# A nanobody against the helices and strand of a Sphingomonadales toxin

The surface this nanobody covers on a toxin from Sphingomonadales consists of an N-terminal strand and two helices, where hydrophobic side chains lie beside acidic ones. All structures and changes in binding described here are computed, and none has been measured.

Target sequence: MSGYELSPAAERDLEDIWDYTFETWSREQANSYIGDLIAMFGRIADSPLLGVDVSYLRDGYRKQRCGAHLIFYKIAATHVAIIRILHARRDVEAVL

Starting nanobody: EVQLVESGGGLVQAGGSLRLSCVASGITRFIGFHAWYRQPPGNERDWVATILSRKEFYADSVKGRFTVSRDNAKNTLYLQMNSLEPEDTATYYCWDSNHAIWGQGTLVTVSS

A model of the two together, with the target as the first chain:
Amino acid sequence: MSGYELSPAAERDLEDIWDYTFETWSREQANSYIGDLIAMFGRIADSPLLGVDVSYLRDGYRKQRCGAHLIFYKIAATHVAIIRILHARRDVEAVL
Amino acid sequence: EVQLVESGGGLVQAGGSLRLSCVASGITRFIGFHAWYRQPPGNERDWVATILSRKEFYADSVKGRFTVSRDNAKNTLYLQMNSLEPEDTATYYCWDSNHAIWGQGTLVTVSS
């Protein structure tokens, strides 16, 4: 199985998403949703072309939707690099 | 140069416990996103648990039974597995996201 790398920012995004989901809904929903995001990292690593090419935003970037969030990543030689995990309704140009 | 070596697998009866270890070598810091995955016989590799700086996350199938932890001084990731079930039978792998590498795996067999 090919691998993935999370940037420090993406790690913080995961923790923030859990906190928000927990505060908004429940611990059970937060855990389940984070699990879905982490499962998607593995799927992206196995099929790096799964996401949509968004080089117009940042050179070499792709995005893959998972629930209410977009996973932004780049394809490296031996793995994928998960750069950010941003809410789909956010102005991603402002925060990338 | 960076290597992950899992250990602690074996044969255990249902209801039993095992503690898996994953020792990292060739690195200067053992921090960030680390995870346990498992591959049941004849199946794909499934996510089990993840540890970050402030939070730990678990797959629904292991929640309440498994605990992930990390000892940064020993560059070691742990998985404490309690109340084991035959469905937990798999090769368990550790994953270091910072170096994008897998360990070699350790086999856990849970007999009824």

Numbering runs sequentially along each chain and follows no antibody scheme. The binder's CDR3 loop meets the strand, CDR2 lies across the helices, and Phe33 of CDR1 reaches both. Each design is made from, and compared with, the best so far, called the reference.

## The strand and the start of the first helix

The first design has histidine in place of Ser97, a CDR3 residue that hydrogen-bonds to the backbone of target Leu6. Predicted affinity decreases sharply. The binder can no longer be placed reliably, perhaps because a rigid ring fits poorly so near the strand.

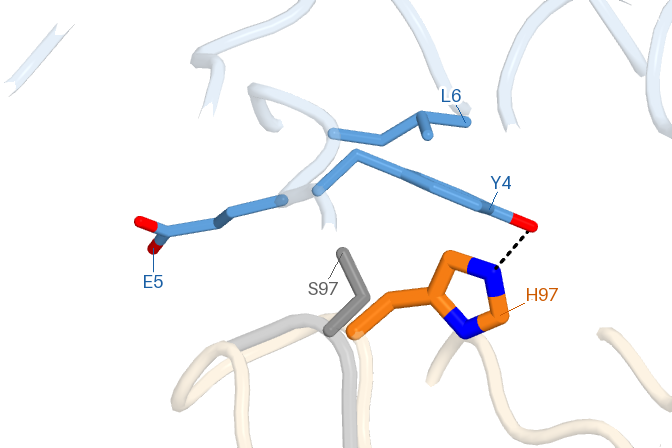
Histidine (orange) in place of Ser97 (gray), with target Tyr4, Glu5 and Leu6 (blue). Throughout, dashed lines are the polar contacts of just the one model drawn; the discussion ignores those that don't recur across predictions.

In CDR1, serine in place of Gly32 adds a side chain where the binder only grazes target Glu11. Predicted affinity decreases. The binding mode becomes uncertain, and so faint a contact does not explain why.

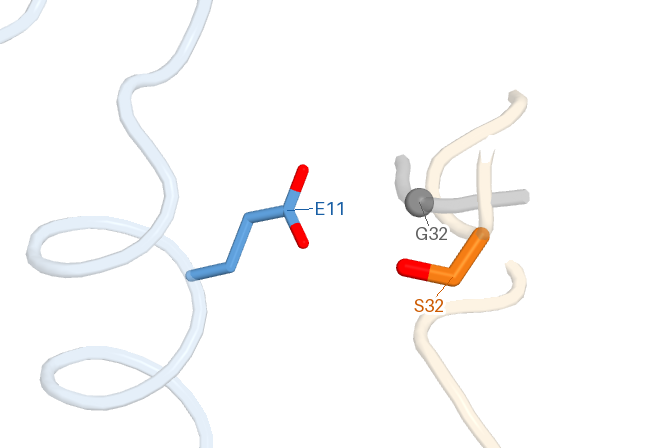
Serine in place of Gly32, overlaid on the reference pose near target Glu11.

The next design combines isoleucine in place of Leu52, glutamine in place of Trp95 and glycine in place of Ser97. On the target, the leucine touches Glu11, Leu14 and Glu15, the tryptophan covers Gly3 and Tyr4, and the serine bonds to Leu6. A large decrease in predicted affinity follows. No dependable complex emerges, and the mutations' effects cannot be separated.

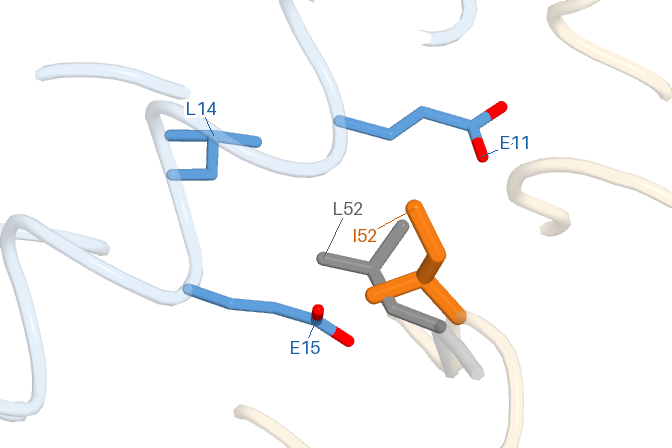
Isoleucine in place of Leu52, overlaid on the reference pose with target Glu11, Leu14 and Glu15.

## The helical face under CDR2

Alanine in place of Phe57 removes a ring that rests against target Trp18, Ile34 and Ile38. Predicted affinity decreases steeply, and the binder's position becomes unclear. A methyl group probably cannot cover this hydrophobic patch.

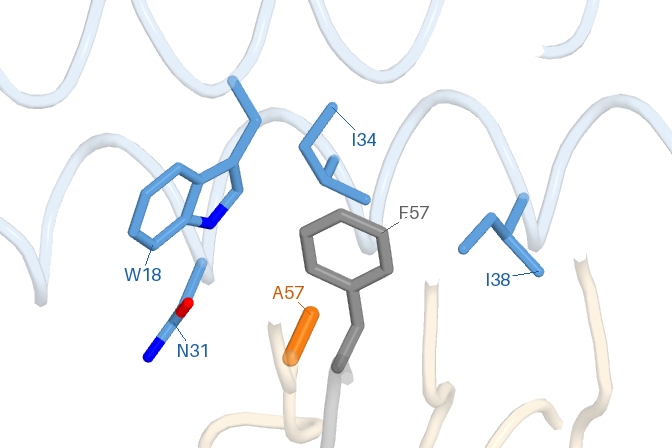
Alanine in place of Phe57, with target Trp18, Asn31, Ile34 and Ile38.

Binder Arg54 forms salt bridges with target Glu15, Asp16 and Asp19. With threonine in its place, predicted affinity decreases. The new contacts are uncertain, so the cause could be the lost charge or a branched side chain that suits the loop poorly.

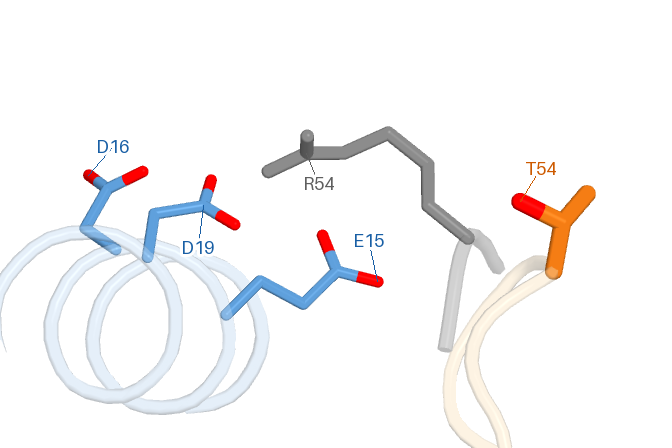
Threonine in place of Arg54, overlaid on the reference pose with target Glu15, Asp16 and Asp19.

Aspartate in place of Lys55 comes with methionine in place of Phe57 and arginine in place of Ser97. The lysine pairs with target Asp19, while the others meet the hydrophobic patch and the strand. Predicted affinity decreases greatly, with no settled binding mode. Repulsion between aspartates may contribute, though no mutation is isolated.

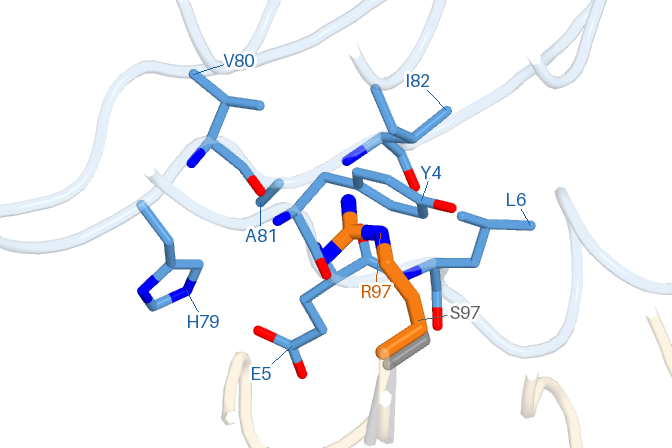
Arginine in place of Ser97, overlaid on the reference pose near target Glu5, Leu6 and His79.

## The CDR3 and CDR2 sides of the interface

In CDR3, arginine in place of Ala100 lengthens a side chain that touches target His79. Predicted affinity increases, and this design becomes the reference. The arginine hydrogen-bonds to His79 and forms a salt bridge with target Glu5, which probably outweighs the lost packing between binder Phe33 and target Glu11.

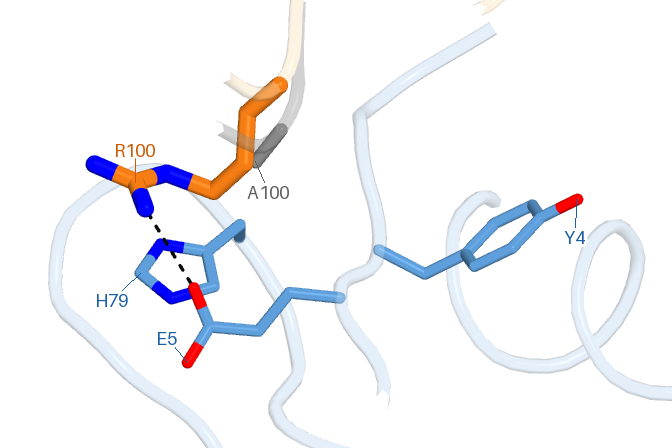
Arginine in place of Ala100, with target Tyr4, Glu5 and His79.

Leucine in place of Ser53, phenylalanine in place of Lys55 and asparagine in place of Ser97 alter the polar partners of target Glu15, Asp19 and Leu6, respectively. The result is a large decrease in predicted affinity. The complex is poorly defined, but hydrophobic groups are plausibly unwelcome beside these carboxylates.

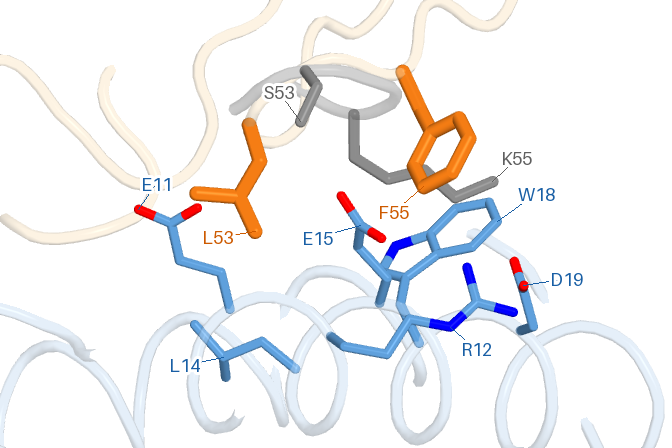
Leucine in place of Ser53 and phenylalanine in place of Lys55, with target Glu15, Trp18 and Asp19.

Another design has arginine in place of Asn98, a CDR3 residue that just brushes target Glu11. Predicted affinity increases, so Arg98 joins Arg100 in the reference. The longer, positive side chain forms a salt bridge with Glu11, the likely source of the gain, and binder Phe33 again leans against that glutamate.

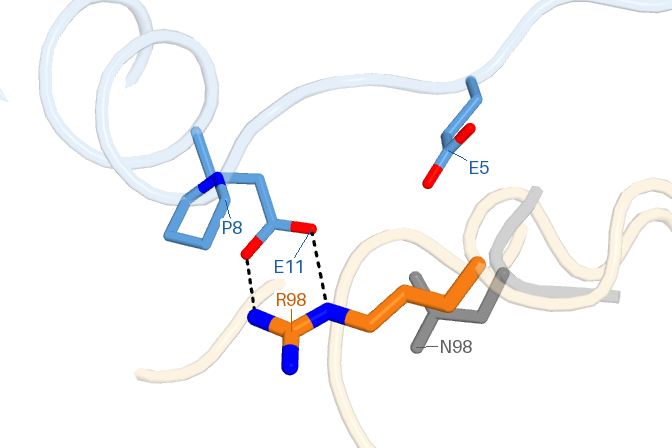
Arginine in place of Asn98, with target Glu5, Pro8 and Glu11.

## Around target Leu14 and Trp18

Tyrosine in place of Leu52 puts a ring where the leucine nestles against target Glu11, Leu14 and Glu15. Predicted affinity decreases markedly. No reliable arrangement is found, suggesting that the ring is too bulky for the existing fit.

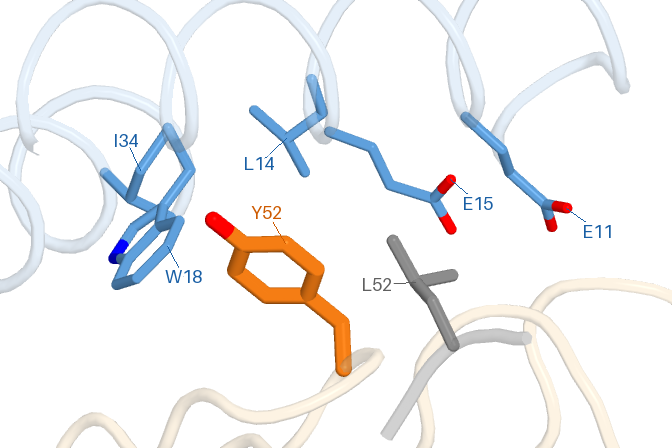
Tyrosine in place of Leu52, with target Glu11, Leu14, Glu15 and Trp18.

Valine in place of Arg29, which has no lasting target contact, accompanies alanine in place of Phe57 on the hydrophobic patch and asparagine in place of Ser97 at the strand. Predicted affinity decreases sharply. Asn97 keeps the bond to target Leu6 and adds one to Glu11, but Ala57 reaches only target Ile34, and binder Phe33, Leu52 and Ser53 lose contacts with the first helix. The missing ring is the likeliest cause, given its earlier effect alone.

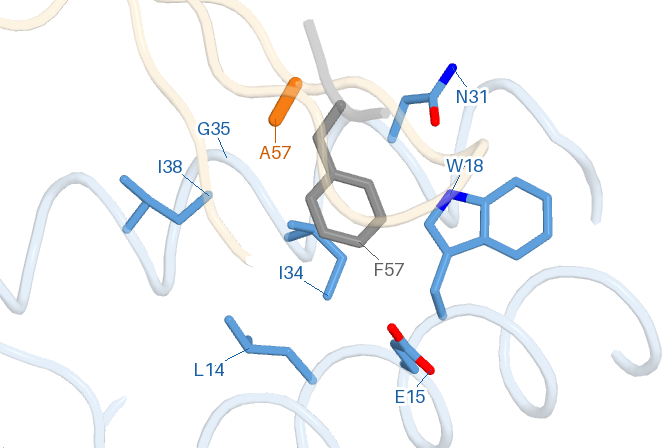
Alanine in place of Phe57, with target Trp18, Ile34 and Ile38.

Alanine in place of Gly32, tyrosine in place of Leu52 and arginine in place of Ser53 change residues that together face target Glu11, Leu14 and Glu15. Predicted affinity decreases by a wide margin, leaving the binder's placement in doubt. The tyrosine alone could account for this.

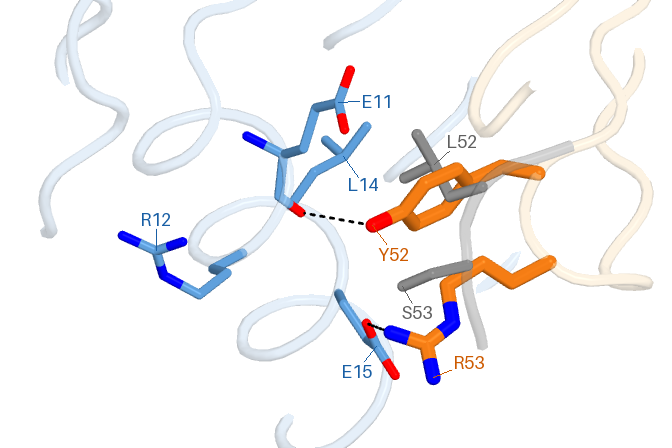
Tyrosine in place of Leu52 and arginine in place of Ser53, with target Glu11, Leu14 and Glu15.

Alanine in place of Phe57, the partner of target Trp18, Ile34 and Ile38, now appears as the only mutation to the reference. Predicted affinity again decreases steeply, without a clear binding mode. The added CDR3 salt bridges apparently cannot compensate for the ring.

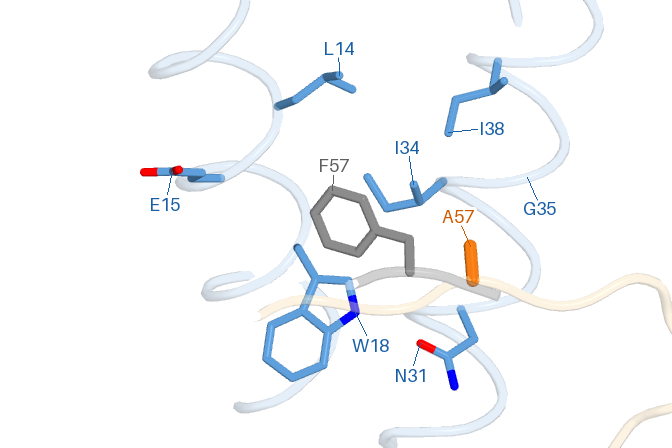
Alanine in place of Phe57, with target Leu14, Trp18, Ile34 and Ile38.

## Along target Glu11, Glu15 and Asp19

The next design carries glycine in place of Arg54, threonine in place of Glu56 and asparagine in place of Ser97. The arginine pairs with the first helix's acidic residues, the glutamate has no persistent partner, and the serine bonds to target Leu6. Predicted affinity increases, and all three mutations enter the reference.

The binder shifts. Gly54 loses contact, Thr56 skims target Asn31, and Asn97 lies against target Leu6, bonding to its backbone and to Glu11. Binder Phe57 gains contact with Asn31, while Phe33 loses its contact with target Tyr4 and its hydrogen bond to Glu11. The asparagine's link between strand and helix may help, as may glycine's flexibility or the removal of a negative charge near an acidic surface, but the credit cannot be divided.

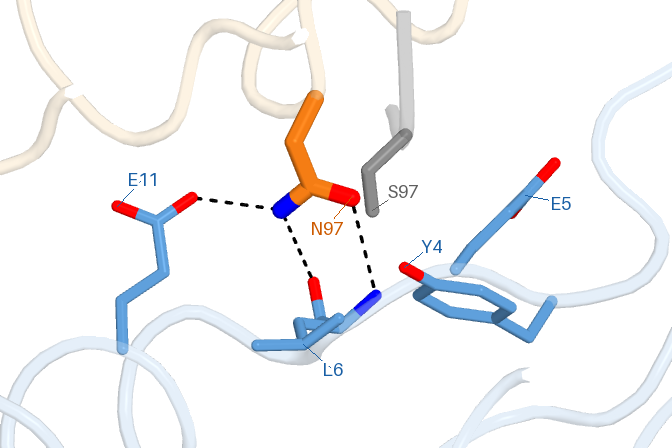
Asparagine in place of Ser97, with target Tyr4, Glu5, Leu6 and Glu11.

Within CDR2, tyrosine in place of Leu52, arginine in place of Ser53 and asparagine in place of Phe57 alter the contacts with target Leu14, Glu15 and the patch around Trp18. Predicted affinity decreases greatly. The complex is unresolved, but the loss is consistent with the earlier costs of enlarging Leu52 and removing the Phe57 ring.

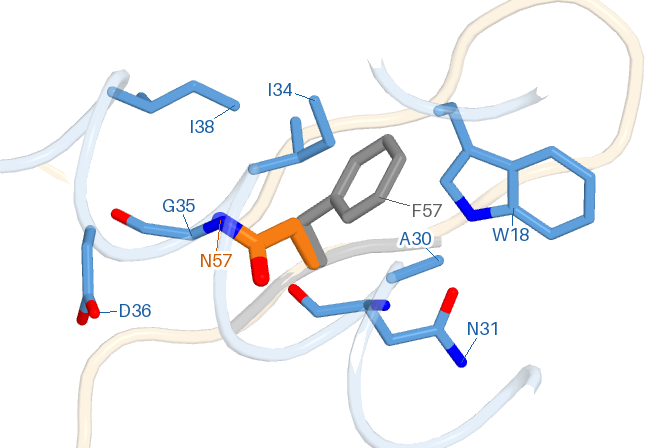
Asparagine in place of Phe57, overlaid on the reference pose with target Trp18, Asn31, Ile34 and Ile38.

Tyrosine in place of Leu52 and arginine in place of Ser53, over target Leu14 and Glu15, are next joined by valine in place of the unengaged Arg29. There is a large decrease in predicted affinity. In a shifted complex, Tyr52 meets target Leu14, Ile34 and Ile38, and Arg53 touches target Trp18 and pairs with Asp19, while binder Tyr37 loses its packing against target Tyr4. The new contacts seem to come at the expense of the overall fit.

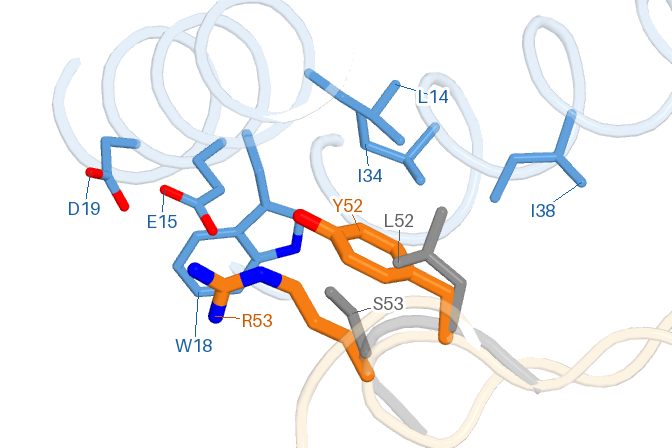
Tyrosine in place of Leu52 and arginine in place of Ser53, with the old binder overlaid on the new pose near target Leu14, Trp18, Asp19 and Ile38.

Arginine in place of Ser53, by itself, replaces a small residue that touches and hydrogen-bonds to target Glu15. Predicted affinity decreases. Arg53 does form a salt bridge with Glu15, but confining a long, flexible side chain may cost more than the charge pair returns.

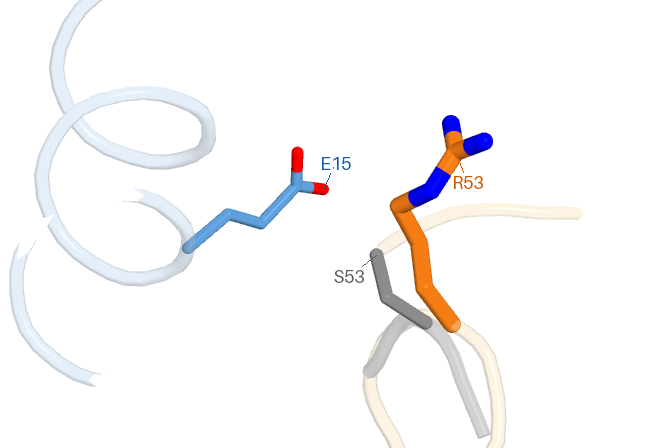
Arginine in place of Ser53, with target Glu15.

## The interface as a whole

The best design carries Gly54, Thr56, Asn97, Arg98 and Arg100. Its interface is modeled with confidence, and its predicted affinity is far above that of the starting nanobody.

Final nanobody: EVQLVESGGGLVQAGGSLRLSCVASGITRFIGFHAWYRQPPGNERDWVATILSGKTFYADSVKGRFTVSRDNAKNTLYLQMNSLEPEDTATYYCWDNRHRIWGQGTLVTVSS

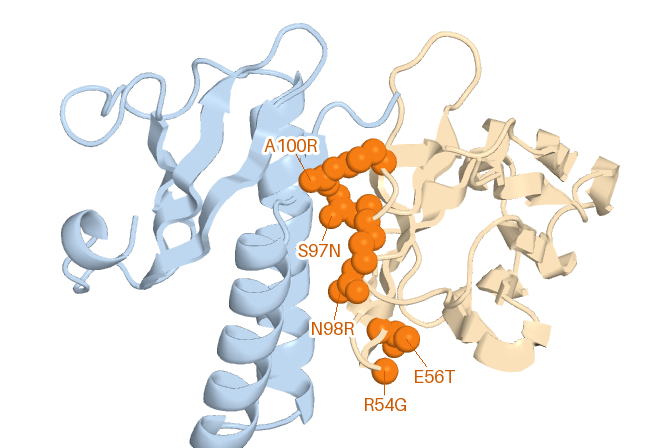
The final complex, with the target pale blue, the binder pale orange and the side chains that differ from the start as orange spheres.

The predictions favor a hydrophobic center with polar edges. Binder Phe33, Trp47 and Thr50 gather around target Ile38, and binder Tyr37 bonds to target Tyr4, though these positions are never varied. Binder position 57 favors an aromatic ring over target Trp18, Ile34 and Ile38, and position 52 a leucine against target Leu14.

At the strand, a compact hydrogen-bonding residue, serine or asparagine, suits binder position 97, and arginine at 100 reaches target Glu5. Arginine at 98 is favored when introduced, although its salt bridge is not among the final contacts. Along the first helix, binder Ser53 bonds to target Glu15 and binder Lys55 pairs with target Asp19.

The predictions disfavor removing the ring at 57, tyrosine at 52, histidine at 97 and, less strongly, serine at 32 or threonine at 54. Even on this acidic surface, positive charge is favored only at particular sites: arginine at 53 lowers predicted affinity, and the best design does without Arg54.